The target is a protein similar to the cyanovirin-N homolog Q5MK11, from Pyronemataceae.

Target sequence: MSFHISAKEIELKDGHWLKATLKNRNGDWVHSKLDLDQCIGNTDGWFIWGGKNYSHTARNFRLEEGGAKLVAELLTADQRYRELQGIDLHHRIENRDGKLHFLDDSEC

Starting antibody Fv, with VH and VL each numbered sequentially: VH: DVQLQESGPSLVKPSQTLSLTCSVTGDSISRGVWSWIRKFPGNRLEYMGYVTPSGKPYYNPSLKSRISITRDTSKNQYYLDLNSVTTEDTATYYCANFFLAYWGQGTLVTVSA VL: DIVLTQSPATLSVTPGNSVSLSCRASQSVLNNLHWYQQKSHESPRLLIKYVSERASGIPSRFSGSGSGTDFTLSINSVETEDFGMYFCQQNFASTGTFGGGTKLEIK

The predicted pose of the binder on its target:
């Protein structure tokens, strides 16, 4: 299940920590964080799932669409920033019993 | 065009700190990610670390306790400090951008008593 | 750490012939595999970025292929200026790693 539907207080801290308060199986609201740099990278100014450390080469990063989307300008191999790009976090991140979790974390 | 130039001593004694400067022209170092790489005798290359636009450095874990990368945006320069060197740190040191498309000429640093 | 294994260590070739250089990664690096040339007394030069994209100014006799863990640099009709060291490099992880290199030398 996409994490943002069962989450509140969703924020991006330090450009790479996705933080949220999630509803667990018991119905309790618990805090969770996930390091987006563990599974999101930058390939020539494009976001890529399965990569690492996008935030090290990003600027103007923020969350949009209620926390479901990460946007940023990403550095290209030509030493320029590509115009603002987005990646849909809800496609690969879920609420797993009150914890943020990458759907295919074995590939992270 | 972006150009990088290393400068610093060519000889450093064991236990001392190796300190190098990279001078950058053709771009502002405040807007990019800037790196240090070294090449050992025997042609082994090592990515040492880099500094981001915020000034935050990231280091190769093998060097983390000994390495410091800093910058001075007013001089458009960034720096490498490698502490407690041994003869195993003898290498050619290069500055480069994060994606390694632009390289300095390299400077050989020999660590010897 | 991701280990890149290059083979062969040395490749002797007569100018005009074609060669292929291998780079194998210990785990998938997706398409984050790049090739560099380094001639004696020069800095490394980016040849191929992202597996197959030639960098600016690189002659068309250089090409790259592969995916995941197995990558190849091909040089069609080697010229005398091509002799030197060739390195693969992955930047899947931030402080990426280099292969051990292949020396291309005249036969």
């Amino acid at each position: 299940m996409s994490f943002h539907i069962s989450a509140k207080e969703i924020e991006l801290k330090d450009g790479h920590w996705l933080k949220a308060t999630l509803k667990n199986r018991n119905g309790d609201w618990v805090h969770s964080k996930l390091d987006l740099d563990q599974c999101i990278g930058n390939t020539d100014g494009w976001f890529i799932w399965g990569g690492k450390n996008y935030s090290h080469t990003a600027r103007n990063f923020r969350l949009e669409e209620g926390g479901a989307k990460l946007v940023a300008e990403l550095l290209t191999a030509d030493q320029r920033y590509r115009e603002l790009q987005g990646i849909d976090l809800h496609h690969r991140i879920e609420n797993r019993d009150g914890k943020l979790h990458f759907l295919d974390d074995s590939e992270c | 065009d972006v150009q990088l130039q290393e400068s610093g001593p060519s000889l450093v004694k064991p236990s001392q700190t190796l300190s190098l400067t990279c001078s950058v022209t053709g771009d502002s170092i405040s807007r990019g990610v800037w790196s240090w790489i070294r090449k050992f005798p025997g042609n082994r290359l090592e990515y040492m670390g880099y500094v981001t636009p915020s000034g935050k450095p990231y280091y190769n874990p093998s060097l983390k306790s000994r390495i410091s990368i800093t910058r001075d945006t007013s001089k458009n320069q960034y720096y490498l400090d490698l502490n407690s060197v041994t003869t195993e740190d003898t290498a050619t040191y290069y500055c480069a951008n994060f994606f390694l498309a632009y390289w300095g000429q390299g400077t050989l640093v020999t660590v010897s008593a | 750490d991701i280990v890149l294994t290059q083979s062969p260590a040395t490749l002797s070739v007569t100018p005009g012939n074609s060669v292929s250089l291998s780079c194998r990664a210990s785990q998938s690096v997706l398409n984050n595999l790049h090739w560099y040339q380094q001639k004696s007394h020069e800095s490394p030069r980016l040849l191929i970025k992202y597996v197959s994209e030639r960098a600016s100014g690189i002659p068309s006799r250089f090409s790259g292929s592969g995916s995941g863990t197995d990558f190849t640099l091909s040089i069609n009709s080697v010229e005398t200026e091509d002799f030197g060291m060739y390195f693969c490099q992955q930047n899947f992880a931030s402080t990426g790693t280099f292969g051990g290199g292949t020396k291309l030398e005249i036969k």

All structures and binding effects here are computed predictions, not experimental findings.

Is Y to L at VH position 58, with L to V at VL position 30, a predicted binding upgrade over the starting design?

Result: No, it's a large downgrade. VH L58 still rests against target H56, and VL V30 packs against target I48, which leucine only brushed. But VL K49 loses its salt bridge to target D78, and VL F92 leaves target K52. Either change could be responsible, and the starting sequence remains the working design.

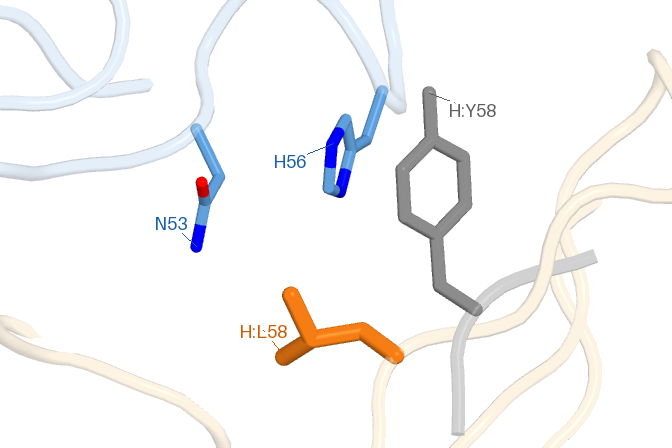
Y to L at VH position 58, with the old side chain gray, the new one orange and target N53 and H56 blue. Each close-up shows one of several predicted models, with close polar atoms joined by dashes; the text goes by what most predictions agree on, which may be fewer bonds.

Assume VH takes V to P at position 33, Y to D at 50 and Y to R at 58, while VL takes L to I at 30. Is binding predicted to drop?

Result: Yes, sharply. The variant has no reliable bound structure. It replaces VH V33, which covered target T57 and L75, and two tyrosines that lay against target H56. Losing that packing plausibly hurts, but the changes can't be judged separately.

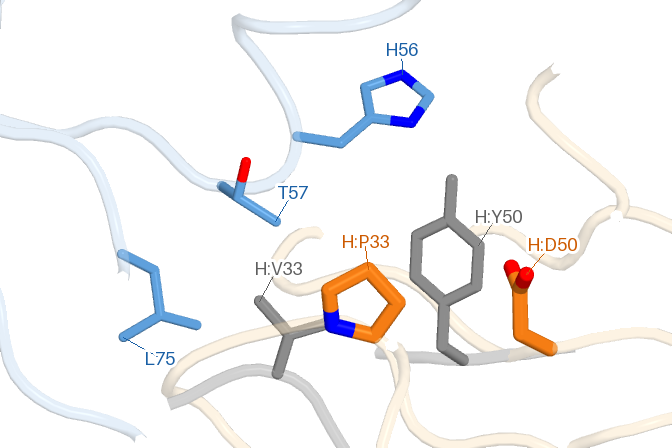
V to P at VH position 33 and Y to D at 50, with target H56, T57 and L75.

How would N to H at VH position 97, plus L to S at VL position 30, change the modelled interaction?

Result: It would weaken it greatly. VH N97 hydrogen-bonds to target Q79, whereas histidine only leans on it, and VL S30 merely grazes target I48. VH V33 and W34 also lose contact with target T57 and Q79, respectively. The bulkier ring may fit poorly where the small amide sat.

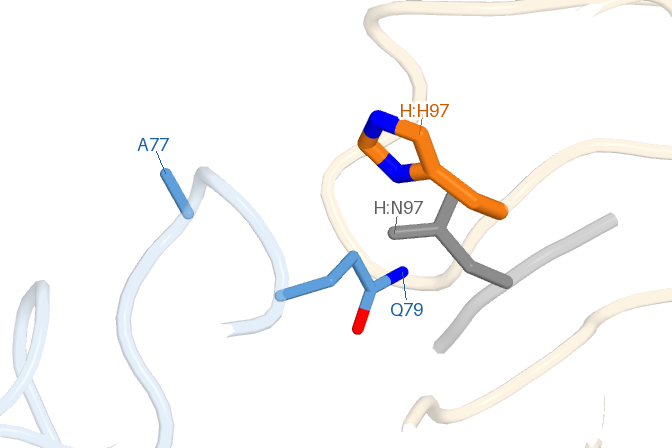
N to H at VH position 97, with target A77 and Q79.

Is F to D at VL position 92 an upgrade for predicted binding?

Result: No, it's a sideways move, and it isn't kept. The phenylalanine lay across target G50, G51 and K52, while aspartate only skims the latter two. VL S94 also loses its hydrogen bond to target N53. These contacts apparently contribute little.

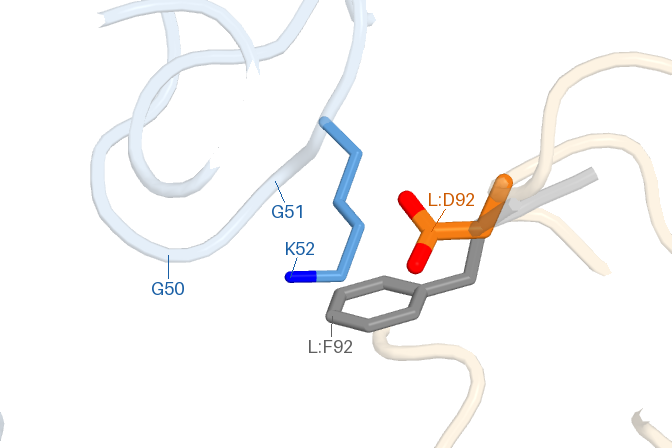
F to D at VL position 92, with target G50, G51 and K52.

Suppose VH gets G to P at position 32, F to L at 98 and F to E at 99, and VL gets S to N at 94. Is binding expected to fall?

Result: Yes, steeply, with no trustworthy placement on the target. VH F98 covered target T57, and VH F99 covered target L75, T76 and A77. A charge on that largely nonpolar patch is a likely problem, though the other changes could contribute.

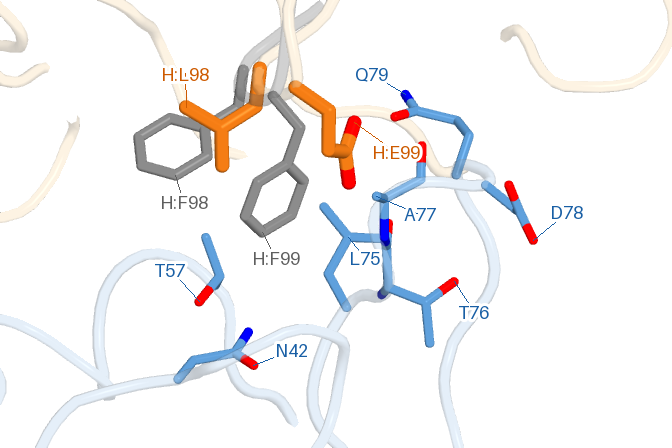
F to E at VH position 99 and F to L at 98, overlaid on the earlier design's pose, with target T57 and L75 through Q79.

What would G to Y at VH position 32 do to the predicted interaction?

Result: It would strengthen it. Glycine hardly reached target Q79, but tyrosine settles against target L75, Q79 and Y81 and hydrogen-bonds to the Q79 backbone. Filling that space seems to outweigh losing VH V33's contact with target T57 and VH W34's with Q79. This becomes the working design.

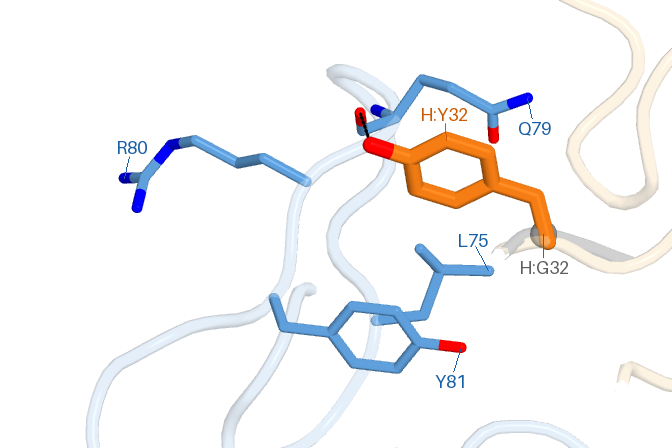
G to Y at VH position 32, with target L75, Q79, R80 and Y81.

Are F to Y at VL position 92 and S to R at VL position 94 a predicted upgrade over the working design?

Result: No, they're a big downgrade. VL Y92 stays against target G51 and adds a hydrogen bond to the target G50 backbone. VL R94 gives up serine's hydrogen bond to target N53 and reaches target H56 instead. Arginine may crowd a histidine that VH already surrounds, but the contacts don't clearly explain so large a loss.

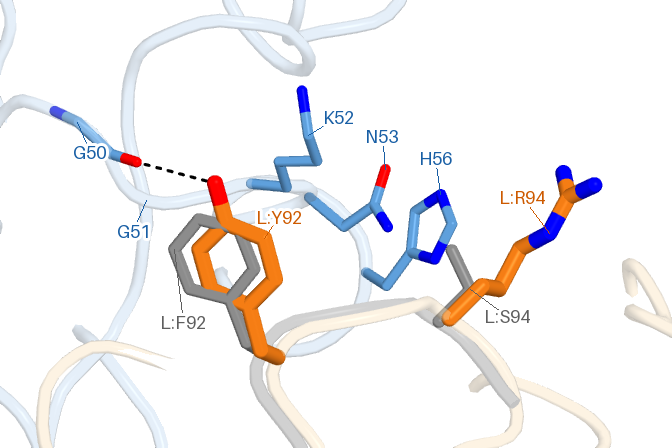
F to Y at VL position 92 and S to R at 94, with target G50 through N53 and H56.

Assume Y to L at VH position 50 is introduced. Is binding predicted to drop?

Result: Yes, heavily, and this change alone leaves no dependable bound structure. The tyrosine both packed against target H56 and hydrogen-bonded to it. Leucine offers neither a flat ring nor a hydroxyl, so greasy bulk alone appears insufficient.

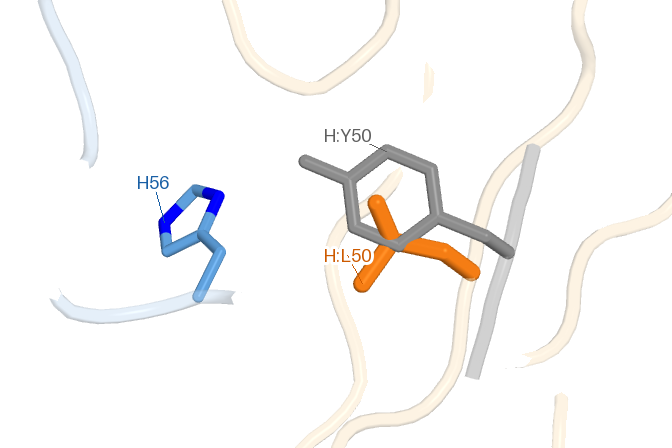
Y to L at VH position 50, with target H56.

How would Y to G at VH position 102 alter the computed interaction?

Result: It would weaken it. The tyrosine rested on target Q79, and glycine makes no lasting contact. VH Y58 gains a hydrogen bond to target H56, which apparently doesn't compensate. Glycine may also loosen the CDR-H3 loop.

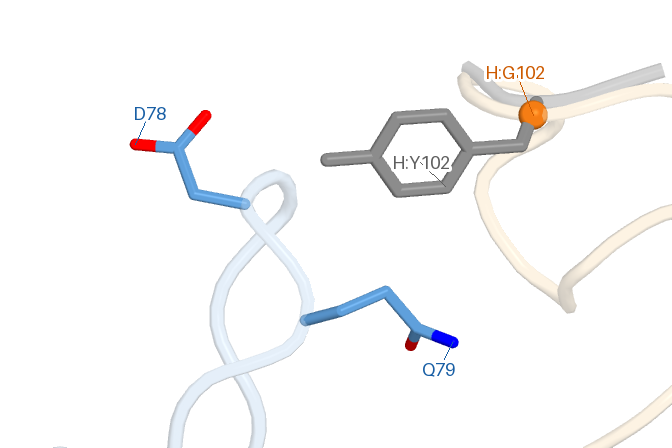
Y to G at VH position 102, with target D78 and Q79.

With VH Y32 now in place, is F to D at VL position 92 a predicted upgrade?

Result: No, it's again about even, and phenylalanine stays. Packing on target G50 and G51 gives way to a faint touch on G51 and K52. Despite the opposite charges, aspartate forms no salt bridge with that lysine.

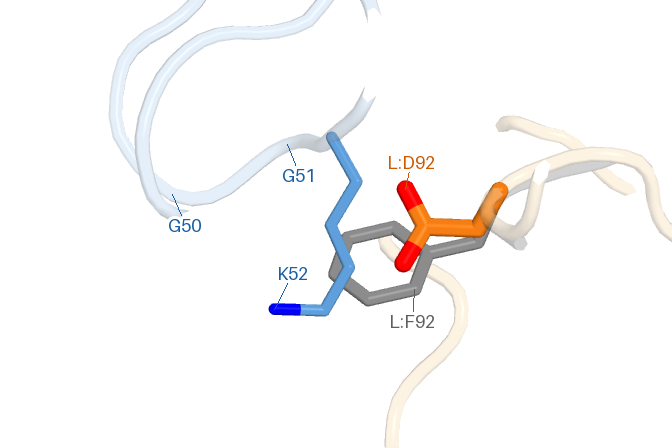
F to D at VL position 92, with target G50, G51 and K52.

Suppose VL takes Y to H at position 50 and S to Y at 94. Is binding expected to decline?

Result: Yes, it's expected to decline. VL H50 keeps the packing on target T43 and D44 but loses tyrosine's hydrogen bond to the D44 backbone, perhaps because it is shorter. VL Y94 loses serine's bond to target N53, and the salt bridge from VL K49 to target D78 disappears. Any of these losses could matter.

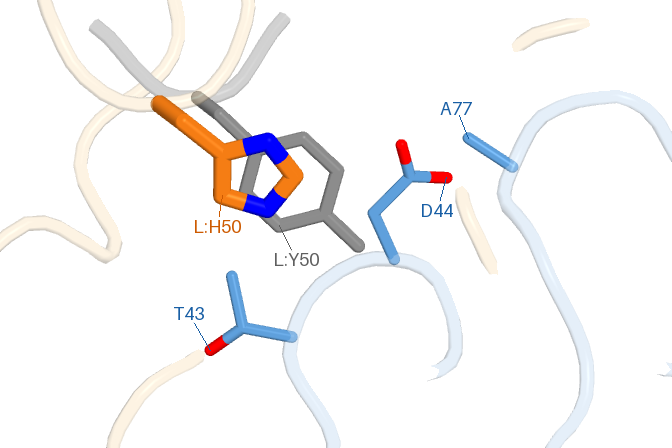
Y to H at VL position 50, with target T43, D44 and A77.

How would T to I at VH position 52, with N to S at VL position 31, affect the modelled interaction?

Result: It would strengthen it, and both changes enter the working design. VH I52 sits against target H56 as threonine did, possibly giving the ring a better nonpolar surface. VL S31 brushes target T43, where asparagine had no stable contact. The contacts shift too little to show which change helps.

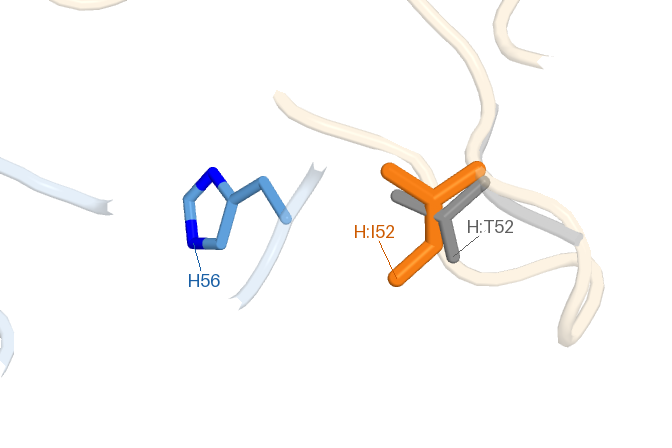
T to I at VH position 52, with target H56.

Is it a predicted upgrade to combine P to Y at VH position 53, S to Y at VH 54, K to S at VH 56 and E to D at VL 53?

Result: Yes, it's an upgrade, and all four carry forward. VH Y53 packs on target R59, where proline only grazed target H56 and Y81. VH Y54 reaches target R59 and F61 and hydrogen-bonds to the target N60 backbone, where serine made no steady contact. VH V33 regains target T57, and VL F92 meets target K52.

Aromatic rings pair well with arginine's flat, charged end, so the tyrosines are the likeliest contributors, though neither is tested alone. VH position 56 stays off the target, and VL D53 still puts a negative charge near target D44.

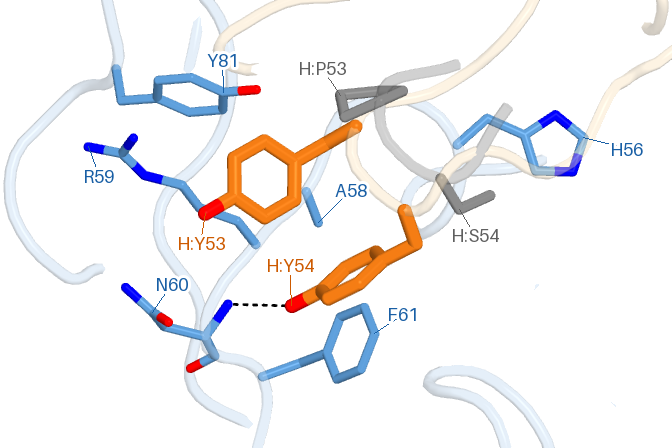
S to Y at VH position 54 and P to Y at 53, with target R59, N60 and F61.

Assume Y to S at VL position 50 is made. Is binding predicted to drop?

Result: Yes, it's predicted to drop. Serine scarcely reaches target T43 and D44, losing both the packing and the backbone hydrogen bond. VL K49 picks up a salt bridge to target D44 and contact with target A77, apparently not enough to replace the tyrosine.

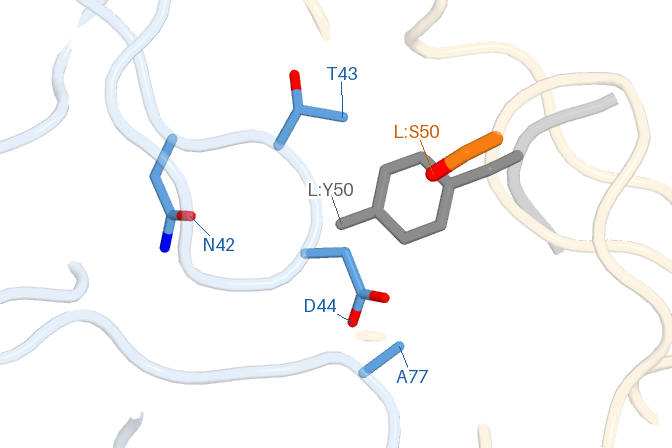
Y to S at VL position 50, with target T43, D44 and A77.

What would Y to A at VH position 50, with F to K at VL position 92, do to the predicted interaction?

Result: It would weaken it severely, leaving the bound arrangement uncertain. Alanine strips away the ring and hydroxyl that engaged target H56, which may be explanation enough given the leucine variant. VL K92 could also repel target K52, which the phenylalanine touched.

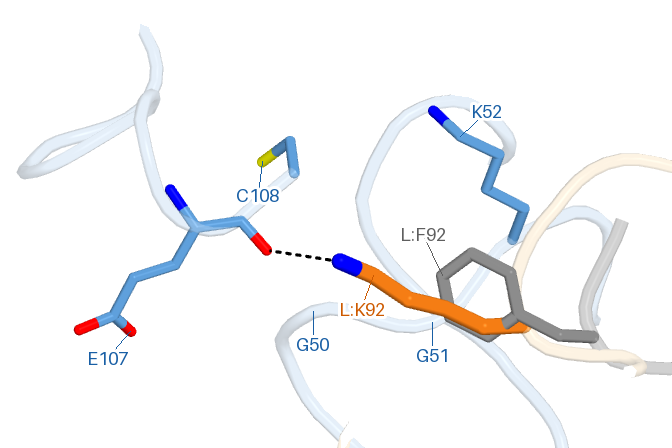
F to K at VL position 92, with target G50, G51 and K52.

Are Y to N at VH position 32 and Y to S at VH position 54 an upgrade for predicted binding?

Result: No, they're a major downgrade. VH N32 hydrogen-bonds to target Q79 but no longer covers target L75 or Y81, and VH S54 lets go of target R59, N60 and F61. VH R31 loses its backbone hydrogen bond to target Y81, and VH V33 leaves target T57 and L75. VH Y53 gains packing and a backbone hydrogen bond at target A58, seemingly a poor exchange for two rings.

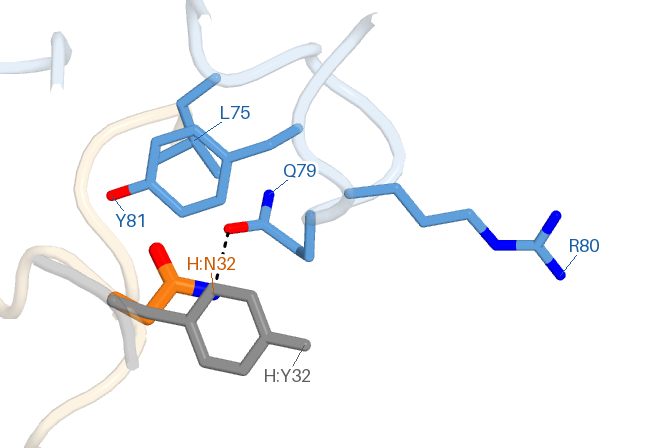
Y to N at VH position 32, with target L75, Q79, R80 and Y81.

The best design overall carries VH Y32, I52, Y53, Y54 and S56, plus VL S31 and D53. It is predicted to bind far better than the start, with a confidently modelled interface.

Final sequence: VH: DVQLQESGPSLVKPSQTLSLTCSVTGDSISRYVWSWIRKFPGNRLEYMGYVIYYGSPYYNPSLKSRISITRDTSKNQYYLDLNSVTTEDTATYYCANFFLAYWGQGTLVTVSA VL: DIVLTQSPATLSVTPGNSVSLSCRASQSVLSNLHWYQQKSHESPRLLIKYVSDRASGIPSRFSGSGSGTDFTLSINSVETEDFGMYFCQQNFASTGTFGGGTKLEIK

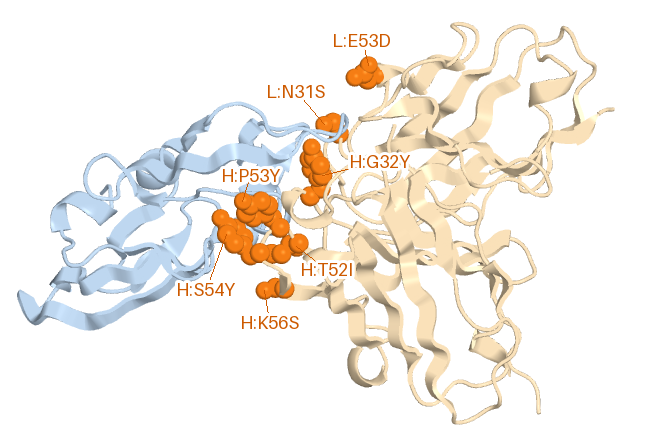
The final complex, with the target pale blue, the binder pale orange and side chains that differ from the start as orange spheres.

For this target, the predictions favor aromatic side chains that pack broadly and can also hydrogen-bond. The clearest cases are tyrosines at VH 50 against target H56, VH 32 against target L75, Q79 and Y81, VH 102 against target Q79, and VL 50 against target T43 and D44.

Evidence from combined changes also favors tyrosines at VH 53 and 54 around target R59, VH I52 and Y58 beside target H56, and keeping VH V33, F98 and F99 over target T57 and L75 through A77. Small polar residues look preferable at VH 97 and VL 94, where they hydrogen-bond to target Q79 and N53. VL 92 is more forgiving, accepting phenylalanine or aspartate. Above all, the predictions argue against shrinking the key tyrosines, even when new polar contacts appear in their place.